The target is a DUF4180 domain-containing protein from Alphaproteobacteria.

Target sequence, possibly one domain of the protein: MSTYTLPAAGPPIATEDDARDVVGDALGQGAELVVIPVERLSPDFFRLGTGLAGAVLQKFTNYRLRVAIVGDISAYAAKSAPLRDFVRESNRRGEVRFLASEAEL

Starting nanobody, numbered sequentially like the target: QVQLQESGGGLVQAGDSLRLSCTTSGSISSFGFVGWFRQAPGEEREFGASIKGDGRTYYADSVKGRFTISRDNAKNTVYLQMNSLKAEDTAVYYCAAFGLDPDDPLGEDLYWGQGTQVTVSS

A model of the two together, with the target as the first chain:
């Protein structure tokens, strides 16, 4: 499986257009899995009421790219039952996975 | 609306070369990438090669060392030079372009040509 891993350093993905750029980079390299460090996601991604998670992740799934979000989200999850539910369902489906570390890939 | 036109496909023998061309309606360097995907009968479309707006190139492992992607910005054309062709290279080859067009009412990110058939006989 060809994998595109974003570096942890860099501007956050804060808009649908930011996600589109990552999708383009992934597709242009022939990747099938995109690995996104939590540090590369806007905090608004984890606030489900903003709609950012849905908008960003839909871009990847439209092009059949799998996504692994890697890092500690416990501070976000502690404050949001909707986020905990979303993460649990997302991990169950397997198209988008939330993982503590790259070792879990 | 982005338009892509492929040409250069045909029937060749194993070991032969072909050069595919893809002419775009927009400037090549304005896209995130322009590249080639291919689809063999009964298979899903798969990545072959691409060239990014900044000139970097990428290749699927199955074609590395045999295929070369290049561009002519003045002609808005991307080329795929395919050398040492094998039977497993038989497919419809599609030009693809990825980029933002804020004026596109359909909001498309990825544009496709109609495809050109490449058939490699043993």
């Amino acid at each position: 499986m060809s994998t595109y891993t974003l570096p942890a350093a860099g501007p956050p993905i804060a808009t649908e257009d930011d996600a589109r750029d990552v999708v383009g980079d992934a597709l242009g390299q022939g990747a099938e899995l995109v690995v996104i460090p939590v540090e590369r996601l806007s905090p608004d991604f984890f606030r489900l009421g903003t709609g950012l998670a849905g908008a960003v992740l839909q871009k990847f799934t439209n092009y059949r790219l799998r996504v692994a979000i890697v890092g500690d989200i416990s501070a976000y999850a502690a404050k949001s039952a909707p986020l905990r539910d979303f993460v649990r369902e997302s991990n169950r489906r397997g198209e988008v996975r939330f993982l503590a570390s790259e070792a879990e890939l | 609306q982005v338009q892509l036109q492929e040409s250069g496909g045909g029937l060749v023998q194993a070991g032969d070369s072909l050069r595919l061309s893809c002419t775009t309606s927009g400037s090549i360097s304005s896209f995130g990438f322009v590249g080639w995907f291919r689809q063999a009968p009964g298979e899903e479309r798969e990545f072959g090669a691409s060239i990014k707006g900044d000139g970097r190139t990428y290749y699927a492992d199955s074609v590395k060392g045999r295929f070369t992607i290049s561009r002519d910005n003045a002609k808005n054309t991307v080329y795929l030079q395919m050398n040492s062709l094998k039977a497993e290279d038989t497919a419809v080859y599609y030009c693809a372009a990825f980029g933002l067009d804020p004026d596109d009412p359909l909001g498309e990110d990825l544009y496709w040509g109609q495809g050109t058939q490449v058939t490699v006989s043993s």

Every structure here is computed rather than measured, and each verdict on binding is a prediction drawn from the modelled interface.

## Asp109 and Leu110

What happens when the binder's CDR3 takes D109L and L110F together? The variant ranks far lower than the starting design, which is kept. Asp109 forms salt bridges with the target's Arg20 and Lys59, while Leu110 touches the target's Tyr63 and hydrogen-bonds to it through the backbone. The variant cannot be placed reliably. Losing the acid is a plausible cause, but the two substitutions are not separated.

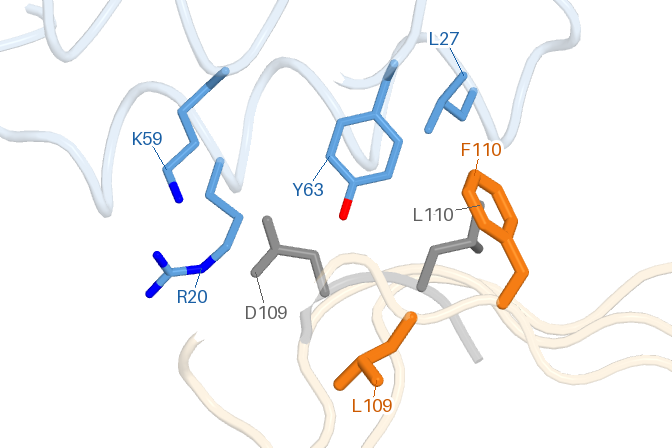
D109L and L110F near the target's Arg20, Lys59 and Tyr63, with old side chains gray, new ones orange and target residues blue. Throughout, dashed lines are the polar contacts of just the one model drawn; the text goes by what most predictions agree on, which may be fewer bonds.

## Phe33

Can valine stand in for phenylalanine in CDR1, as F33V? The substitution is predicted to be very harmful and is dropped. The binder's Phe33 lies against the target's Gly24, Leu27 and Gly28, and with valine no dependable complex emerges. Glycines leave a helix surface open to a flat ring, and valine is probably too short to cover it.

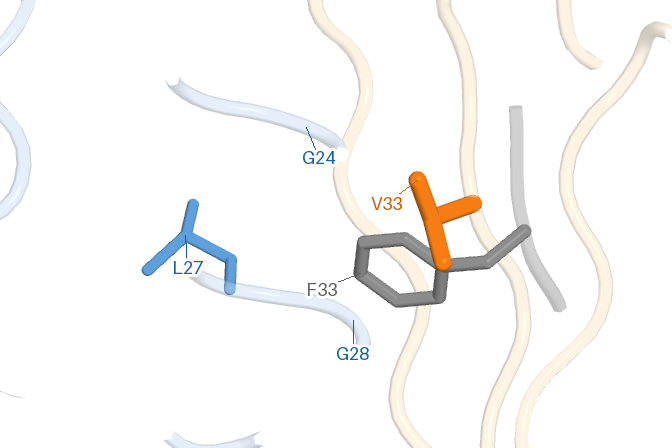
F33V beside the target's Gly24, Leu27 and Gly28.

## Leu110

What about L110I alone? It is predicted to be neutral, so leucine stays. Isoleucine still touches the target's Tyr63, though the backbone hydrogen bond disappears. The binder's Asp109 also leaves Tyr63, and its Gly99 loses a backbone hydrogen bond to the target's Arg20. Those contacts appear dispensable.

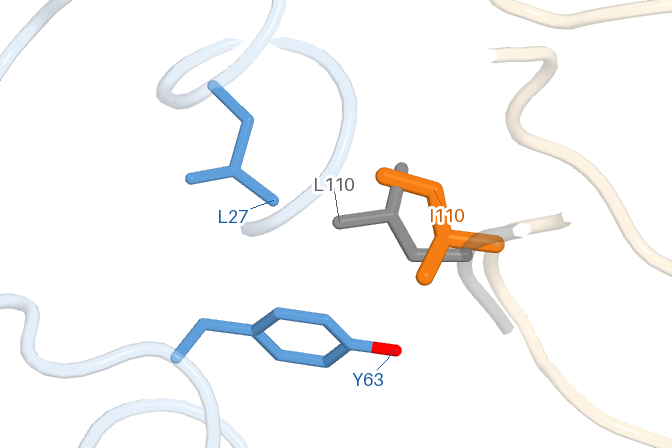
L110I with the target's Leu27 and Tyr63.

## Phe33 and Leu100

How does the binder fare with F33L and L100V? By the model it is much less likely to bind, and neither is kept. Leu33 reaches only the target's Gly28, giving up Gly24 and Leu27, while Val100 still touches Arg20. The binder's Tyr58 gains contact with Gly28, and its Gly99 and Leu110 lose their backbone hydrogen bonds. L110I loses those same bonds harmlessly, so suspicion falls on the missing ring, although L100V may contribute.

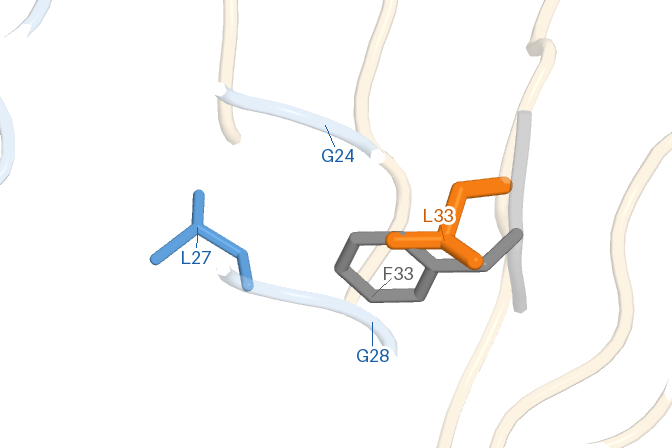
F33L facing the target's Gly24, Leu27 and Gly28.

## Tyr58

What does Y58R do in CDR2? It is predicted to be strongly deleterious, so tyrosine remains. The binder's Tyr58 rests against the target's Gln29, whereas the arginine variant has no trustworthy placement. A flexible, charged chain may replace the ring poorly, though this modest contact hardly explains so large a fall.

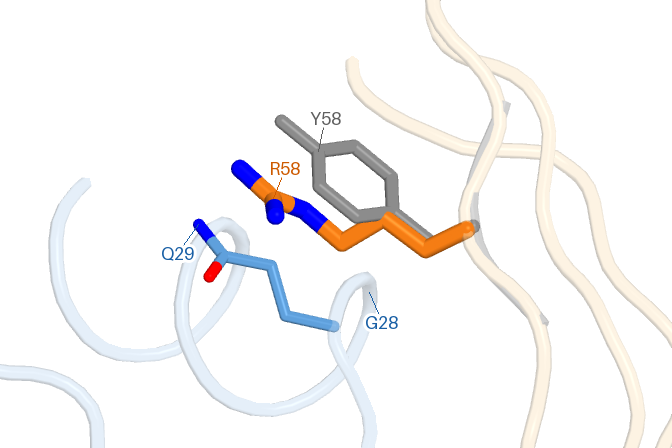
Y58R near the target's Gly28 and Gln29, with the variant laid onto the earlier design's pose.

## Phe98

Is isoleucine enough in CDR3, as F98I? The variant ranks far lower and is set aside. The binder's Phe98 spans the target's Arg20, Val23, Gly24, Leu27 and Tyr63, and with isoleucine the model cannot settle on a complex. Hydrophobicity alone seems insufficient, and the breadth of the ring probably matters.

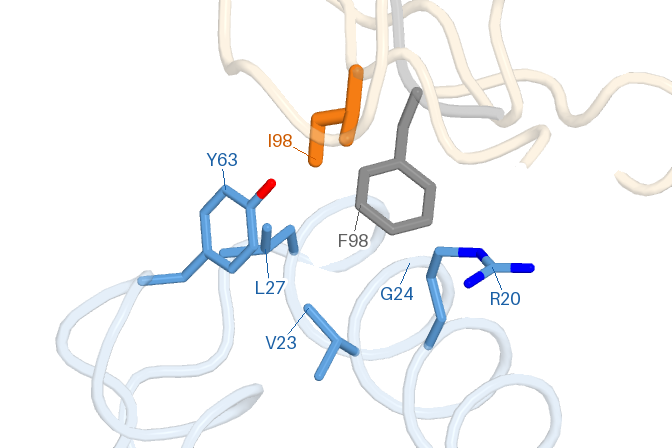
F98I among the target's Arg20, Val23, Gly24, Leu27 and Tyr63.

## Ser50 and Phe98

What follows from pairing S50P with F98S? The pair is predicted to be very harmful and goes no further. The binder's Ser50 hydrogen-bonds to the backbone of the target's Gly28, which proline cannot do, and serine at 98 offers little of the ring's nonpolar surface. Either loss could explain why the binding mode becomes uncertain.

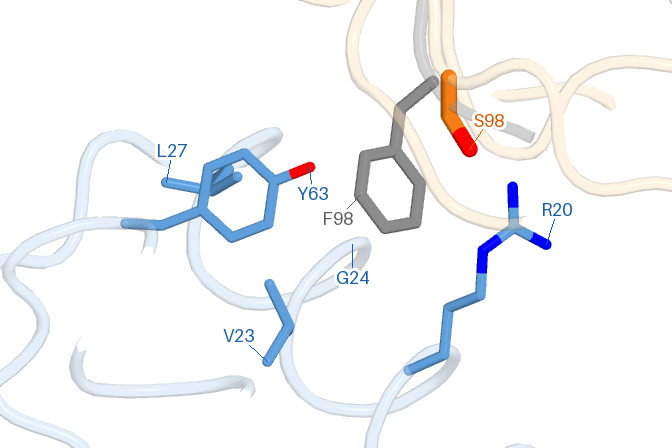
F98S near the target's Arg20, Val23, Gly24, Leu27 and Tyr63, with the variant overlaid on the earlier design's pose.

## Lys52

And if CDR2 takes K52F? This is predicted to be beneficial, and the variant becomes the best design so far. The binder's Lys52 forms a salt bridge with the target's Asp25, whereas Phe52 lies across Asp25, Gly28 and Gln29. The binder's Leu100 slips back from the target's Arg20. Covering more of the helix apparently outweighs the salt bridge, perhaps because water competes for exposed charges.

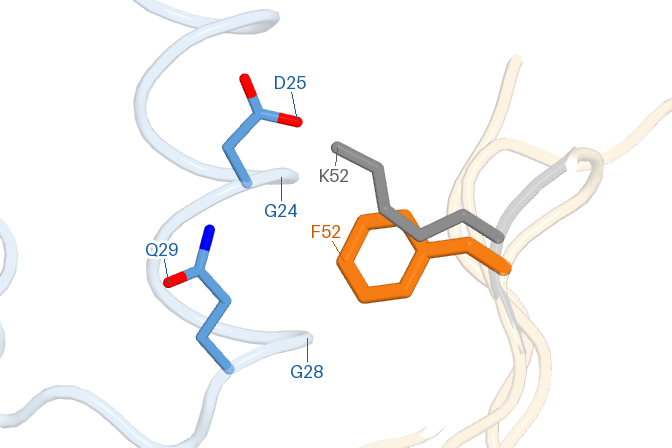
K52F beside the target's Gly24, Asp25, Gly28 and Gln29.

## Phe33 and Asp109

With Phe52 in place, what do F33P and D109P bring? The variant ranks far below the best design so far and is discarded. It gives up both the ring against the target's Leu27 and Gly28 and the acid paired with Arg20 and Lys59, and no reliable complex is found. The prolines may also distort the binder's backbone.

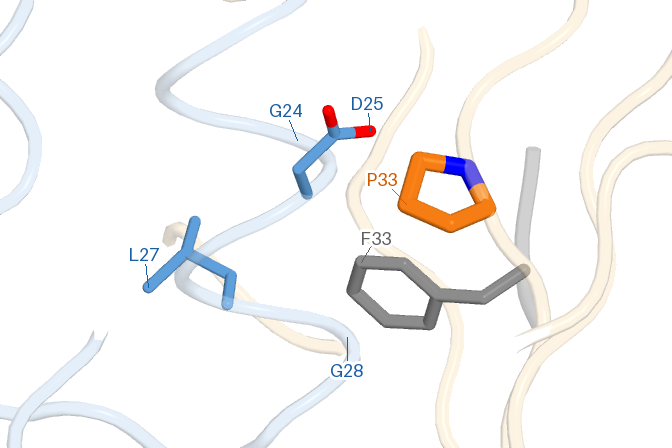
F33P near the target's Gly24, Asp25, Leu27 and Gly28.

## Phe98 and Asp109

How does the binder respond to F98R with D109A? By the model it becomes much less likely to bind, so both are dropped. Phe98 currently touches the target's Arg20, Gly24 and Leu27, and Asp109 pairs with Arg20 and Lys59. The variant's position is unresolved. Adding a positive charge while removing a negative one plausibly suits this basic patch poorly.

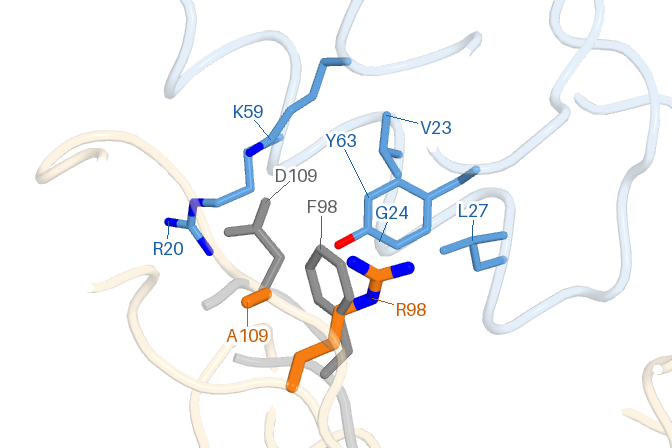
F98R and D109A near the target's Arg20, Leu27, Lys59 and Tyr63, with the variant laid onto the earlier design's pose.

## Phe98 and Leu100

What comes of F98L with L100P? The combination is predicted to be strongly deleterious and is not kept. Leu98 touches only the target's Gly24, losing Arg20 and Leu27, and Pro100 loses leucine's faint contact with Arg20.

The binder's Asp101 gains a salt bridge to Arg20, but its Asp104 and Glu108 approach the target's like-charged Asp17 and Asp21. The binder's Asp109 lets go of Lys59 and no longer nestles against Arg20, and its Phe52 leaves Asp25. CDR3 appears to rearrange unfavorably, and either substitution could be responsible.

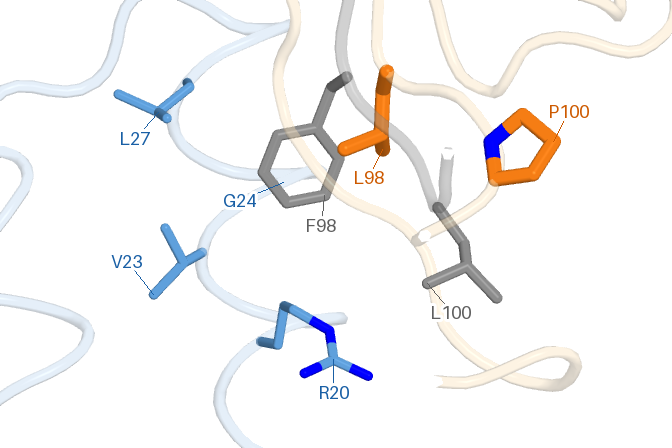
F98L and L100P with the target's Arg20, Val23, Gly24 and Leu27.

## Positions 33 and 109

Suppose the binder takes F33A and D109F: how does it rank? It ranks far lower, and the K52F design stands. Alanine is too small to replace the ring against the target's Leu27 and Gly28, and phenylalanine cannot form salt bridges with Arg20 or Lys59. The complex is poorly defined, and the blame cannot be divided.

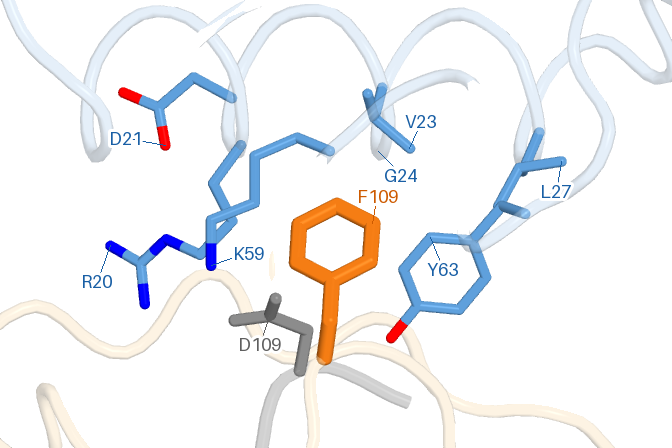
D109F near the target's Arg20, Lys59 and Tyr63.

## Phe33 and Phe52

What is the effect of F33Y alongside F52L? Together they are predicted to be very harmful, so both phenylalanines stay. The binder's rings cover the target's Asp25, Leu27, Gly28 and Gln29, and the variant finds no convincing fit. Tyrosine's hydroxyl may lack room, or leucine may cover too little surface.

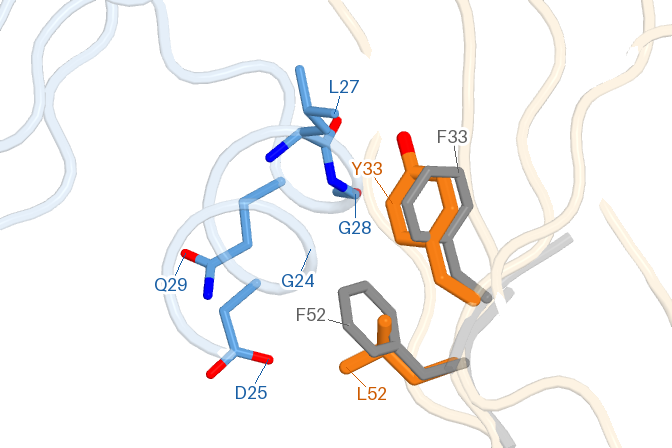
F33Y and F52L along the target's Gly24, Asp25, Leu27, Gly28 and Gln29, with the variant overlaid on the earlier design's pose.

## Gly32 and Leu100

Where do G32R and L100K leave the binder? It ranks higher, and this variant becomes the best design so far. The binder's Gly32 makes no lasting contact, but Arg32 forms salt bridges with the target's Asp21 and Asp25, hydrogen-bonds to the Asp21 backbone and touches Gly24. Lys100 lies against the target's Arg20, which leucine only grazes, and the binder's Phe98 regains Tyr63. Arginine meeting an acidic patch is an attractive explanation, but the credit belongs to the pair.

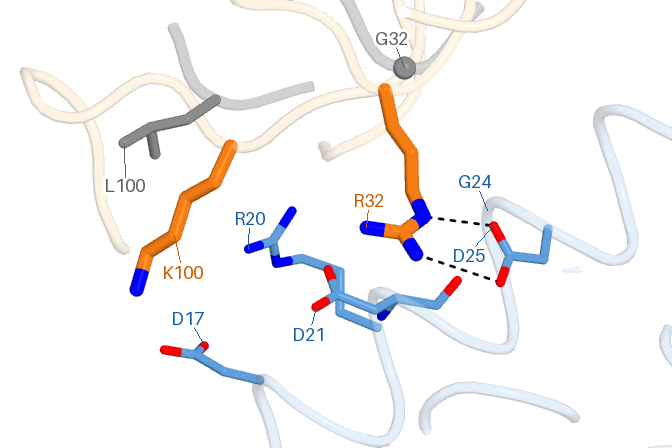
G32R and L100K with the target's Asp17, Arg20, Asp21, Gly24 and Asp25.

## Phe33 and Arg56

Next to Arg32, what do F33R and R56K achieve? The variant is much less likely to bind, by the model, and is dropped. The binder's Phe33 covers the target's Gly24, Leu27 and Gly28, while its Arg56 only brushes Asp25. No dependable placement remains, plausibly because a charged group suits that nonpolar patch badly.

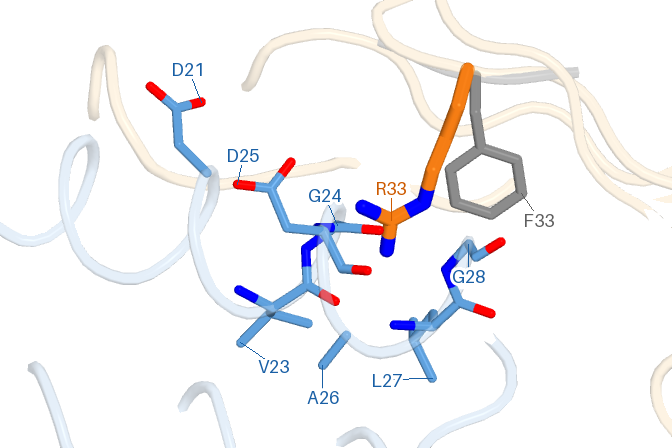
F33R near the target's Gly24, Asp25, Leu27 and Gly28, with the variant laid onto the earlier design's pose.

## Arg56

What does R56K do by itself? It is predicted to be harmless but brings no gain, so arginine stays. The binder loses only a marginal contact with the target's Asp25. This points to F33R as the damaging half of the previous variant.

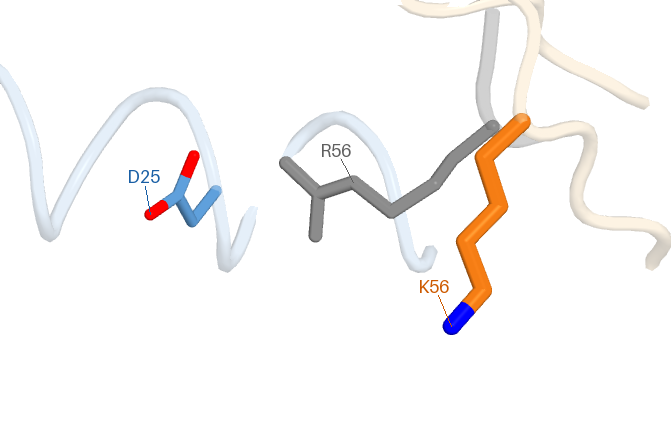
R56K with the target's Asp25.

## Asp109

Does the longer acid of D109E make a difference? The variant ranks about level, and aspartate is retained. Like Asp109, Glu109 touches the target's Arg20 and forms a salt bridge with Lys59. It adds a hydrogen bond to Tyr63, to no evident benefit. Charge may matter more here than length.

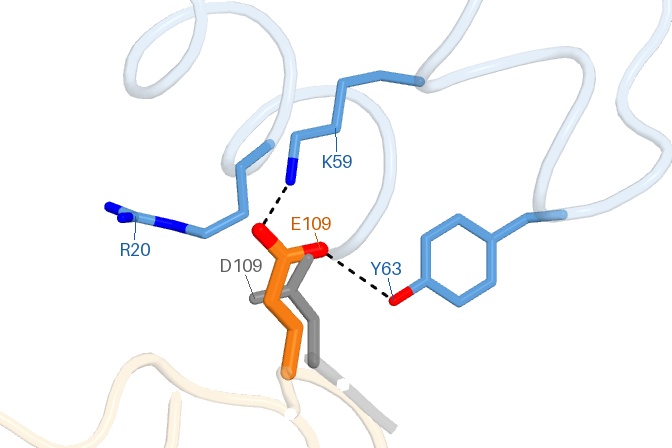
D109E among the target's Arg20, Lys59 and Tyr63.

## Asp103

What about D103T in CDR3? It is predicted to be neutral and is not carried forward. Neither side chain stays in contact with the target, which probably explains the indifference.

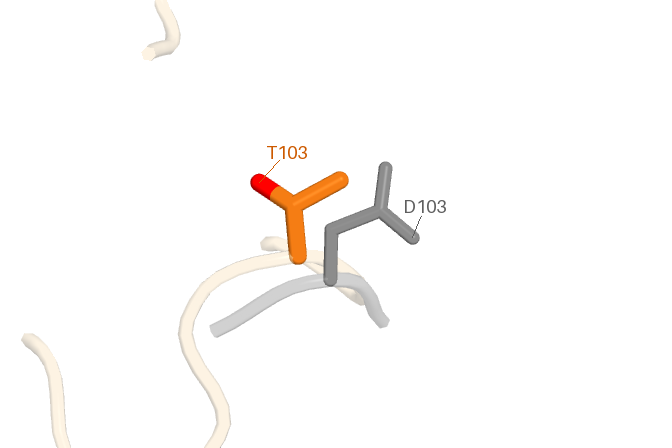
D103T, with no target residue close enough to be drawn.

## The design and its target

The best design overall carries G32R, K52F and L100K. It ranks far higher than the start, and its interface is predicted with confidence.

Final sequence: QVQLQESGGGLVQAGDSLRLSCTTSGSISSFRFVGWFRQAPGEEREFGASIFGDGRTYYADSVKGRFTISRDNAKNTVYLQMNSLKAEDTAVYYCAAFGKDPDDPLGEDLYWGQGTQVTVSS

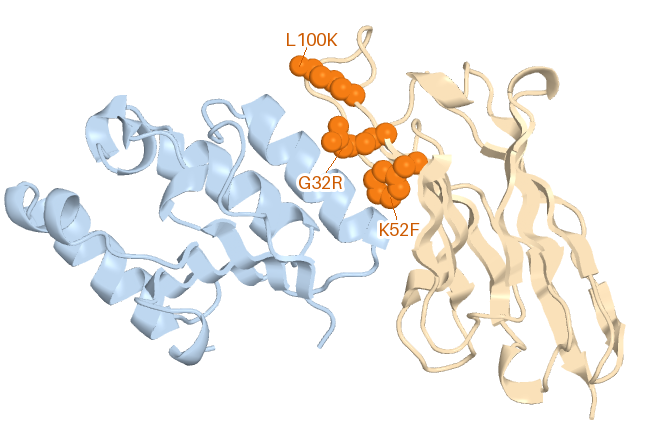
The final complex, with the target pale blue, the binder pale orange and side chains that differ from the start as orange spheres.

The predictions favor flat rings against the target's helix from Arg20 to Gln29. The binder's Phe33 and Phe98 cover its nonpolar stretch, and every variant replacing either ranks far lower. Tyr58 is preferred to arginine beside Gln29, and Phe52 to lysine over Asp25 and Gly28. The binder's Phe47 and Ser50 also meet Gly28, and its Glu44 pairs with the target's Arg64, though none is tested alone.

Around the rings, the predictions favor complementary charge. The binder's Arg32 faces the target's Asp21 and Asp25, and is supported only in combination with Lys100. Either acid at binder position 109 serves for Lys59, although removal of that charge is tested only alongside other substitutions. Binder positions 56, 103 and 110 tolerate the mild changes tried.

The model argues against smaller or charged side chains at 33 and 98, and more tentatively against prolines at the interface or binder acids close to the target's Asp17 and Asp21.